Client: The target is small ribosomal subunit protein bS6 from Spirochaetaceae: MRTYEAACVFKAEEEKYQASREEVLKVLKELGAESIKEHDMAVRTLAYQIEGELQAHYLVFEFKMDPASAHQIEDRVKYFDDLLRILVTRQDD

The starting nanobody, numbered sequentially along its chain, is: DVQLQASGGGSVQAGGSLRLSCVASQNILDIMSMGWYRQVPGSQRERVALIGANGGEYAGSVEGRFTISRDNAKNSIYLQMNNLKPEDSAVYYCRAIYNAVYWGQGTQVTVSS

Co-folded model of the target and the binder:
């Protein structure tokens, strides 16, 4: 078990944000995430558009997970339309 | 790529104050996460403070003494450190998540009793 961060950029519209946040959280739980914390970074105006969006809701998930499972996160969420970007990093890297 | 320039470290007696600054080369509105970490030799880096939507989030050991803030116009974050203790002595790093994880070069804080 290592500590990971999943830095997420979601569409800013509240219903889309909440739904896609829950979808990512479900994937984290299915992959065995423990001690999940959420760090809300707010809705921000983007300096350049991401997939036509001028604003986005930034959120960082912090959790403990087996490294092999953590490497699957990005692939498991790659087709979530309301998740604009994700970066999974190990906290001590 | 993001370059992070940290400054403001130094030596101070216990009970003193220091203010750290970190200037980013990228517009900080595009940066996914920014915060301050510290490291004592032989230990892992520990998160000290993280800038969030509702103000700062802090490690328990520094809560009430340290304040993180942001100045978007200067592409900077700051760490105001009050009532410093010898156990706060460490190299302090600013950290950003953008398209990867980026670290500043570190600035030494030394608190003497």
């Amino acid at each position: 078990m290592r500590t990971y961060e999943a830095a997420c950029v979601f569409k800013a519209e509240e219903e889309k944000y909440q739904a896609s946040r829950e979808e990512v959280l479900k994937v984290l739980k299915e992959l065995g995430a423990e001690s999940i914390k959420e760090h809300d970074m707010a809705v921000r105006t983007l300096a350049y558009q991401i997939e036509g969006e001028l604003q986005a809701h930034y959120l960082v998930f912090e959790f403990k997970m087996d490294p092999a499972s953590a490497h699957q996160i990005e692939d498991r969420v790659k087709y979530f339309d309301d998740l604009l970007r994700i970066l999974v990093t190990r906290q001590d890297d | 790529d993001v370059q992070l320039q940290a400054s403001g470290g130094g030596s101070v007696q216990a009970g003193g104050s220091l203010r750290l600054s970190c200037v980013a080369s990228q517009n900080i509105l595009d940066i996914m996460s920014m915060g301050w970490y510290r490291q004592v030799p032989g230990s892992q880096r520990e998160r000290v403070a993280l800038i969030g939507a509702n103000g700062g989030e802090y490690a328990g050991s520094v809560e009430g003494r340290f304040t993180i803030s942001r100045d978007n116009a200067k592409n900077s974050i700051y760490l105001q450190m009050n009532n410093l203790k010898p156990e706060d002595s460490a190299v302090y790093y600013c950290r950003a998540i953008y398209n990867a994880v980026y670290w500043g070069q570190g600035t030494q804080v030394t608190v003497s009793s």

Consultant: All structures and binding effects here are computed estimates that only experiments could confirm.

Client: For the first step, is the nanobody a worse binder after R95G?

Consultant: Yes, it is predicted to bind far worse. R95, in the binder's CDR3, forms a salt bridge with E5 on a target strand. Glycine has neither the charge nor the reach for that, and no reliable binding arrangement emerges. The starting design remains the parent.

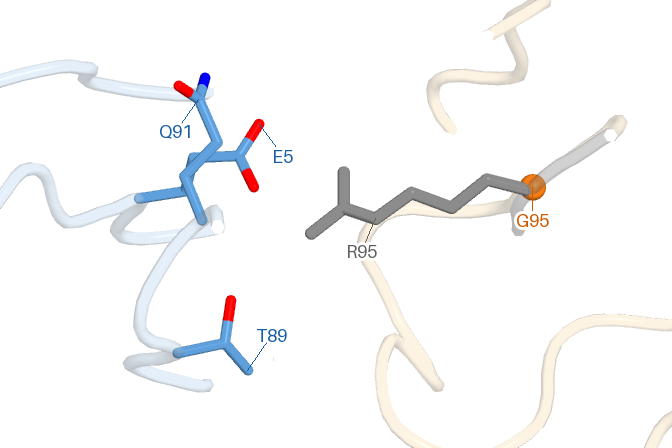
R95G overlaid on the parent's pose near target E5, T89 and Q91, with the old side chain gray, the new one orange and target residues blue. The close-ups each come from a single predicted structure, whose polar contacts are dashed; the description keeps to bonds found in a majority of the models.

Client: Is the A100G variant stronger or weaker than the parent?

Consultant: Neither, it is predicted to be about on par. This CDR3 residue only grazes target L87 as either alanine or glycine, so its methyl group seems to contribute little. A100 stays.

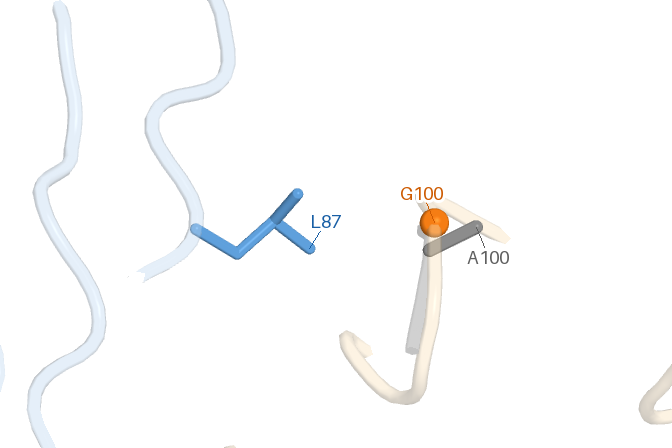
A100G beside target L87.

Client: After L29P, how well does it bind?

Consultant: Less well than before, by prediction, and without a dependable pose. L29 in CDR1 only brushes target R44 and Y58, so lost contacts explain little. Proline restricts the backbone and may distort the loop. We keep leucine.

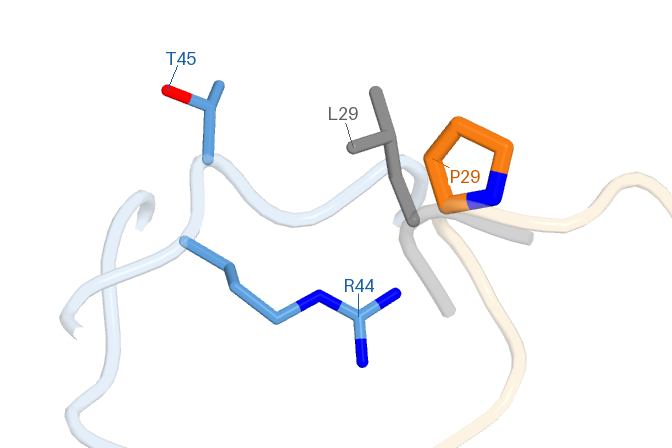
L29P near target R44 and T45.

Client: Does I97L/V101A reduce affinity for the target?

Consultant: No, predicted affinity increases. In CDR3, residue 97 shifts from target A7 to rest against target E5, while the smaller A101 preserves the contact with target T89. The binder's M32 also picks up target L87. Nonpolar side chains may fit these strands better this way, though neither swap can be credited alone. This becomes the parent.

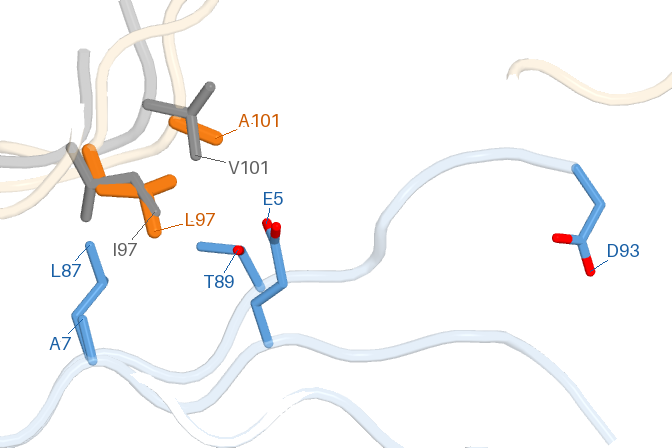
I97L/V101A with target E5, A7, L87, T89 and D93.

Client: Is the G55W variant a stronger binder than this parent?

Consultant: No, it is predicted to be far weaker, with no convincing placement on the target. G55 in CDR2 has no lasting target contact to lose. Tryptophan may be too bulky, or the loop may need a backbone shape that favors glycine. The swap is dropped.

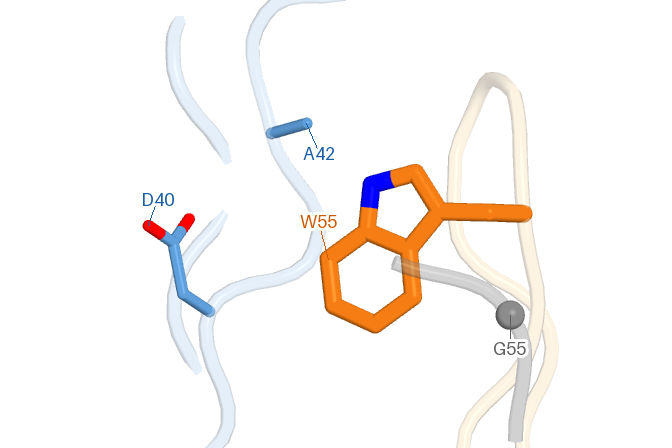
G55W near target D40 and A42.

Client: Can you check whether the N99D version is a better binder?

Consultant: It is a much poorer one in the prediction, and its pose is uncertain. N99 in CDR3 makes only glancing contact with target L87, which doesn't explain the loss. Aspartate is similar in size, so its negative charge or altered hydrogen bonding may be responsible. N99 stays.

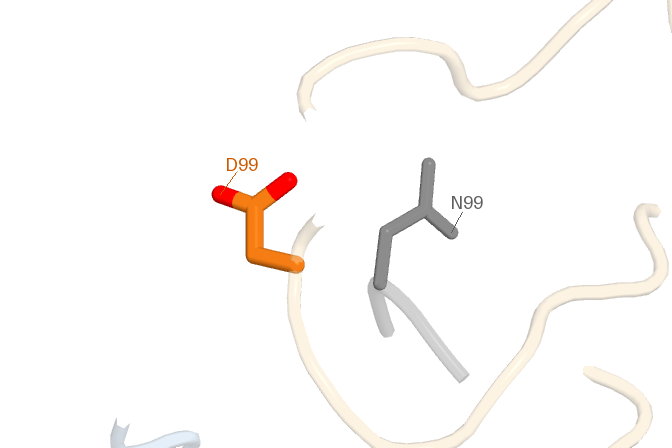
N99D, with no target residue close enough to be drawn.

Client: Does it bind worse after R95Q?

Consultant: Yes, far worse, the prediction says, with no settled pose. Glutamine can donate hydrogen bonds but is neutral, so it cannot replace this CDR3 arginine's salt bridge to target E5. Polarity alone appears insufficient, and the parent stands.

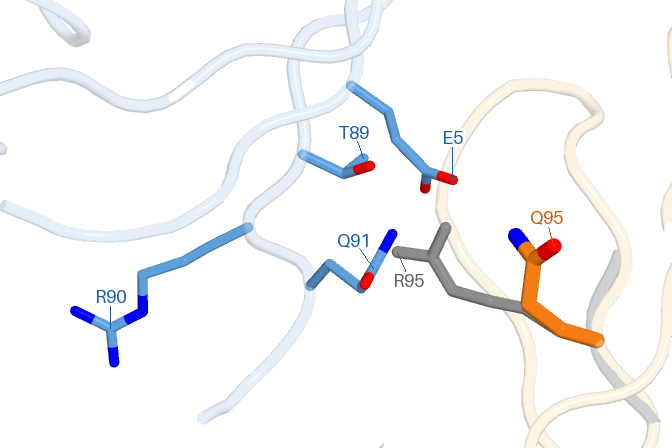
R95Q overlaid on the parent's pose near target E5, T89, R90 and Q91.

Client: Does Y98Q make a stronger or weaker binder?

Consultant: A much weaker one, as modelled. Y98 in CDR3 merely skims target L87, yet with glutamine the complex is no longer well defined. The contacts don't account for this, though the aromatic ring might support the loop's shape. Tyrosine is retained.

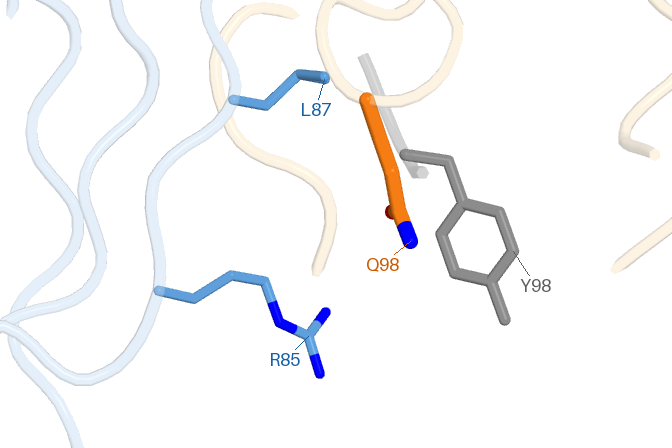
Y98Q overlaid on the parent's pose near target R85 and L87.

Client: How well does it bind after R95S?

Consultant: It is expected to bind far less well. Serine is short and uncharged, so it presumably leaves target E5 without its CDR3 salt-bridge partner, and again no trustworthy pose appears. We keep arginine.

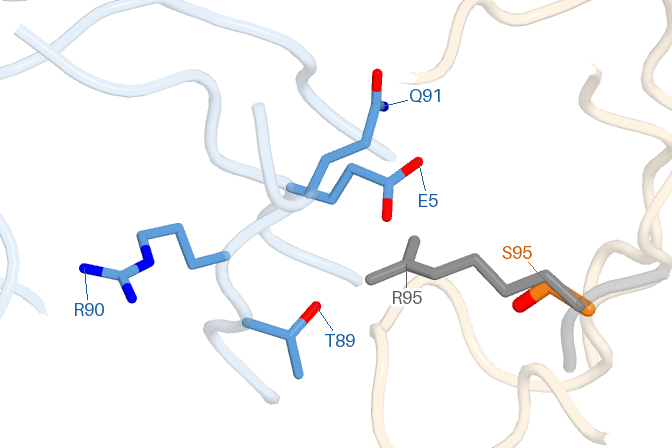
R95S overlaid on the parent's pose near target E5, T89, R90 and Q91.

Client: Does I31F reduce its affinity?

Consultant: No, computed affinity rises. This CDR1 residue hydrogen-bonds to target R44 through its backbone both before and after. Elsewhere, the binder's framework Y37 comes against target E5 as its L97 leaves that residue, and its E57 loses a hydrogen bond to target H39. The ring gains no contact of its own, so the benefit may be indirect. This is the new parent.

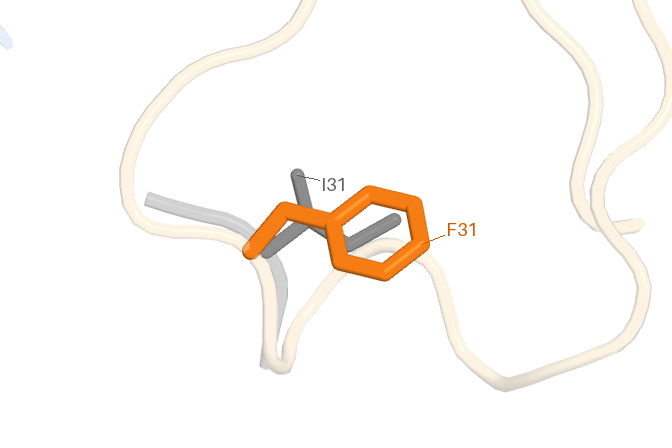
I31F, with no target residue close enough to be drawn.

Client: Is the A53G variant stronger than that parent?

Consultant: No, it is predicted to be equivalent. A53 in CDR2 lies against target D40 and A42, and its backbone hydrogen-bonds to that of D40. Glycine gives up the packing but keeps the bond, while the binder's E57 regains its hydrogen bond to target H39. The methyl group looks dispensable, but with no gain, A53 stays.

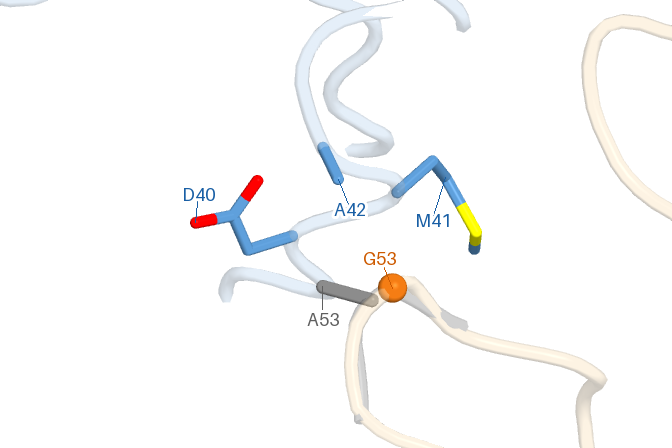
A53G with target D40, M41 and A42.

Client: I also need to know whether L50T is a better binder than the parent.

Consultant: No, it is predicted to be far poorer, with no credible docking. L50 in CDR2 nestles against H39 and M41 on a target strand. Threonine is shorter and more polar, and probably cannot cover that patch. Leucine remains.

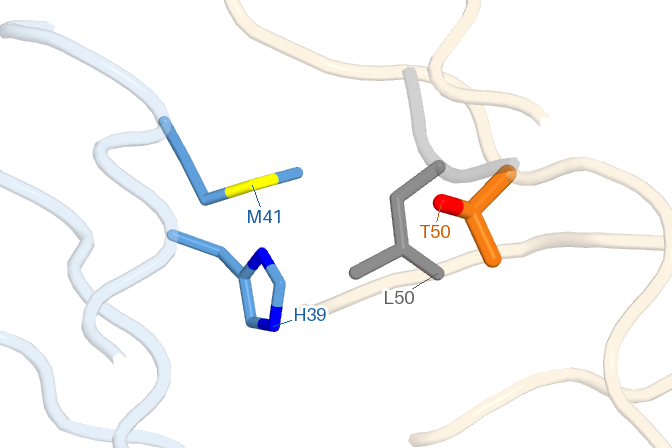
L50T with target H39 and M41.

Client: Is it a worse binder after A101E?

Consultant: Yes, far worse by prediction, and it cannot be placed with confidence. A101 in CDR3 sits against target T89, as valine did earlier. Glutamate brings length and negative charge to a nonpolar contact near target D93, so crowding or repulsion is plausible. We keep alanine.

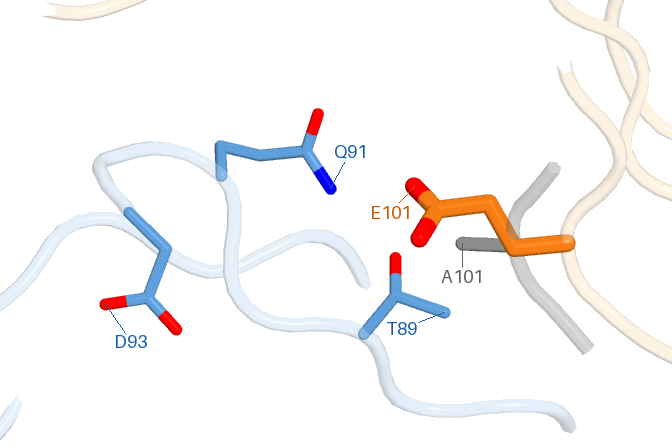
A101E with target T89, Q91 and D93.

Client: Is A53M/R95T stronger or weaker than the parent?

Consultant: Predicted to be much weaker, with no reliable pose. In the parent, the binder's A53 meets target D40 and A42. Its R95 pairs with target E5, leans on Q91 and hydrogen-bonds to the backbone of R90, Q91 and D93. Losing arginine could explain the whole drop, so methionine cannot be judged separately. Neither swap is kept.

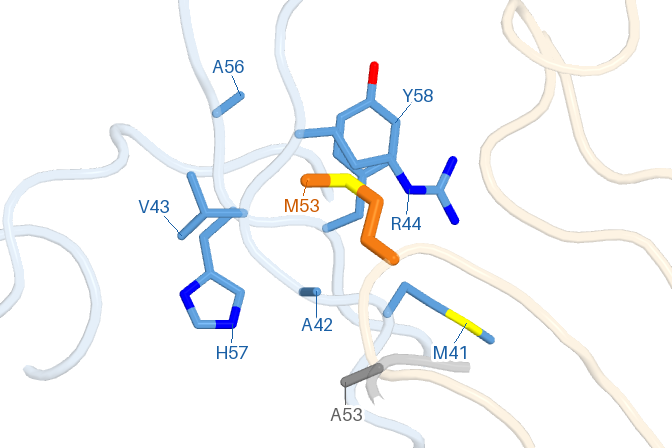
A53M, from A53M/R95T, overlaid on the parent's pose near target M41, A42, R44 and Y58.

Client: After M32N/L50T, how well does it bind?

Consultant: Far less well, the modelling suggests, and its placement is unresolved. M32 in CDR1 fits against target A7, Y58 and L87, a largely hydrophobic patch that polar asparagine would seem to suit badly. But L50T, at target H39 and M41, already does comparable damage alone, so the effect of M32N is unknown. The parent stands.

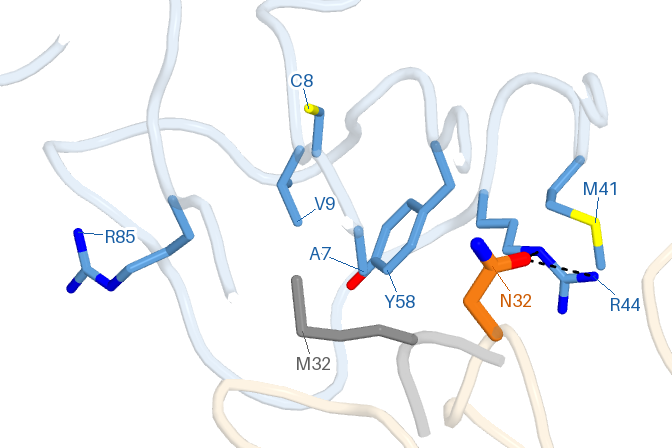
M32N, from M32N/L50T, near target A7, V9, M41 and Y58.

Client: Does A53Q/R95K reduce affinity?

Consultant: No, predicted affinity holds about steady. The binder's K95 keeps the salt bridge to target E5 and the hydrogen bond to Q91's backbone, though not arginine's other contacts. Its Q53 touches target A42 but loses D40, and its framework R45 gains target D92. The swaps come together, but this suggests that a long, positive side chain is what matters at 95. The parent is unchanged.

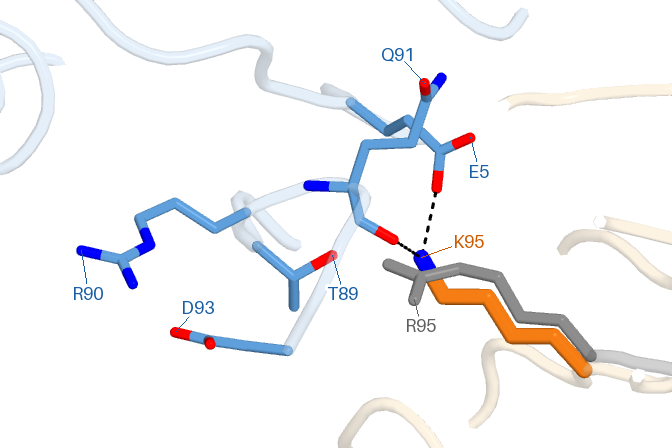
R95K, from A53Q/R95K, with target E5, T89, R90, Q91 and D93.

Client: Is the M32P variant a stronger binder?

Consultant: No, it is computed to be far weaker. Proline in CDR1 still touches target Y58 but loses A7 and L87. The binder's L97 moves onto target A7 and its E57 hydrogen-bonds to target H39, apparently without compensating. Methionine's flexible reach probably fills this patch better, and proline may also strain the loop. M32 stays.

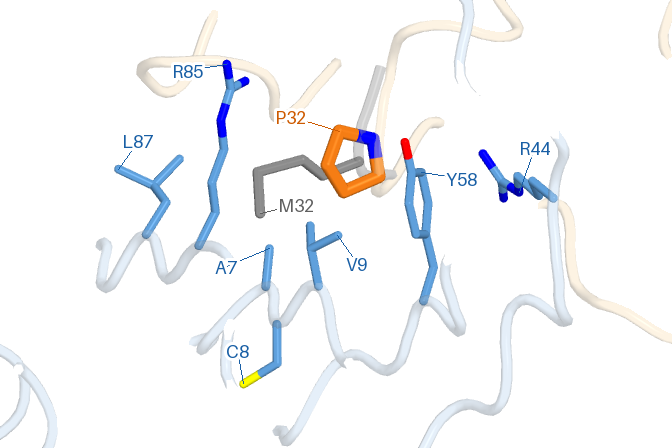
M32P near target A7, Y58 and L87.

Client: Could you check whether R95Y gives a better binder?

Consultant: It gives a far poorer one in the prediction, with no clear pose. Tyrosine is large and can hydrogen-bond, but offers no positive charge to target E5 and probably cannot match arginine's bonds to the target backbone. Size seems no substitute at this CDR3 position, so R95 stays.

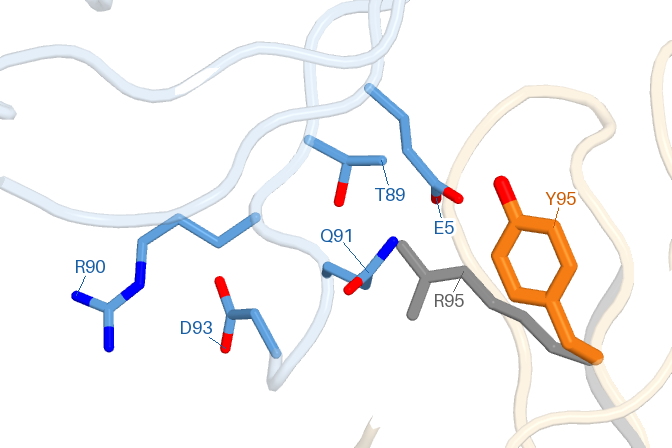
R95Y overlaid on the parent's pose near target E5, T89, R90, Q91 and D93.

Client: Does it bind worse after G52T?

Consultant: No, it is predicted to bind better. G52 in CDR2 hardly reaches target D40 and M41, whereas threonine settles against M41. The binder's L50 gives up M41, its A53 stops packing against target D40, and its R47 loses a hydrogen bond to target H39. The new contact with methionine's nonpolar side chain plausibly outweighs these losses. The swap is kept.

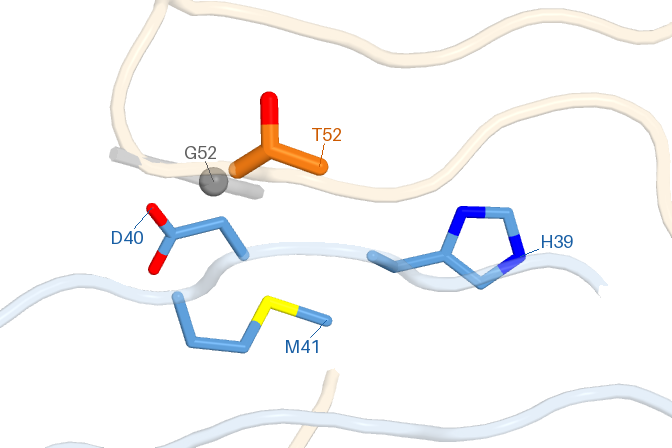
G52T with target H39, D40 and M41.

Client: Which design is best overall?

Consultant: The one carrying I31F/G52T/I97L/V101A. It has a confidently modelled interface and is predicted to bind far better than the starting nanobody.

Its sequence is: DVQLQASGGGSVQAGGSLRLSCVASQNILDFMSMGWYRQVPGSQRERVALITANGGEYAGSVEGRFTISRDNAKNSIYLQMNNLKPEDSAVYYCRALYNAAYWGQGTQVTVSS

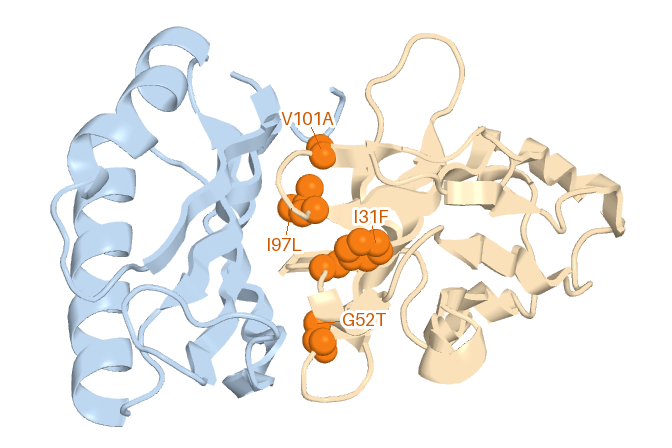
The final complex, with the target pale blue, the binder pale orange and side chains that differ from the start as orange spheres.

Client: What does this target want from a binder?

Consultant: The predictions favor a long, positive side chain at binder position 95, paired with target E5. Arginine also hydrogen-bonds to target T89 and the backbone of R90 and Q91, and lysine appears tolerable.

They also favor nonpolar coverage of the target's strands: binder M32 on target A7, Y58 and L87, L50 on H39, T52's methyl-bearing side chain on M41, and L97 and A101 on T89. Phenylalanine is preferred to isoleucine at binder 31, whose backbone bonds to target R44. Binder A53 bonds to target D40 through its backbone too, and has some latitude in side chain, as does A100.

The framework contributes in the final model, though no swap tests it. Binder Y37 hydrogen-bonds to target E5, R47 forms a salt bridge with target E62 despite the like charge of target K37 nearby, and R45 and W103 meet the target's Q91 to D93 loop.

The predictions disfavor a neutral residue at binder 95, proline at 29 or 32, threonine at 50, tryptophan at 55, glutamine at 98, and the acidic swaps at 99 and 101. Several of those positions make little contact with the target, so a residue that looks idle is not necessarily safe to change.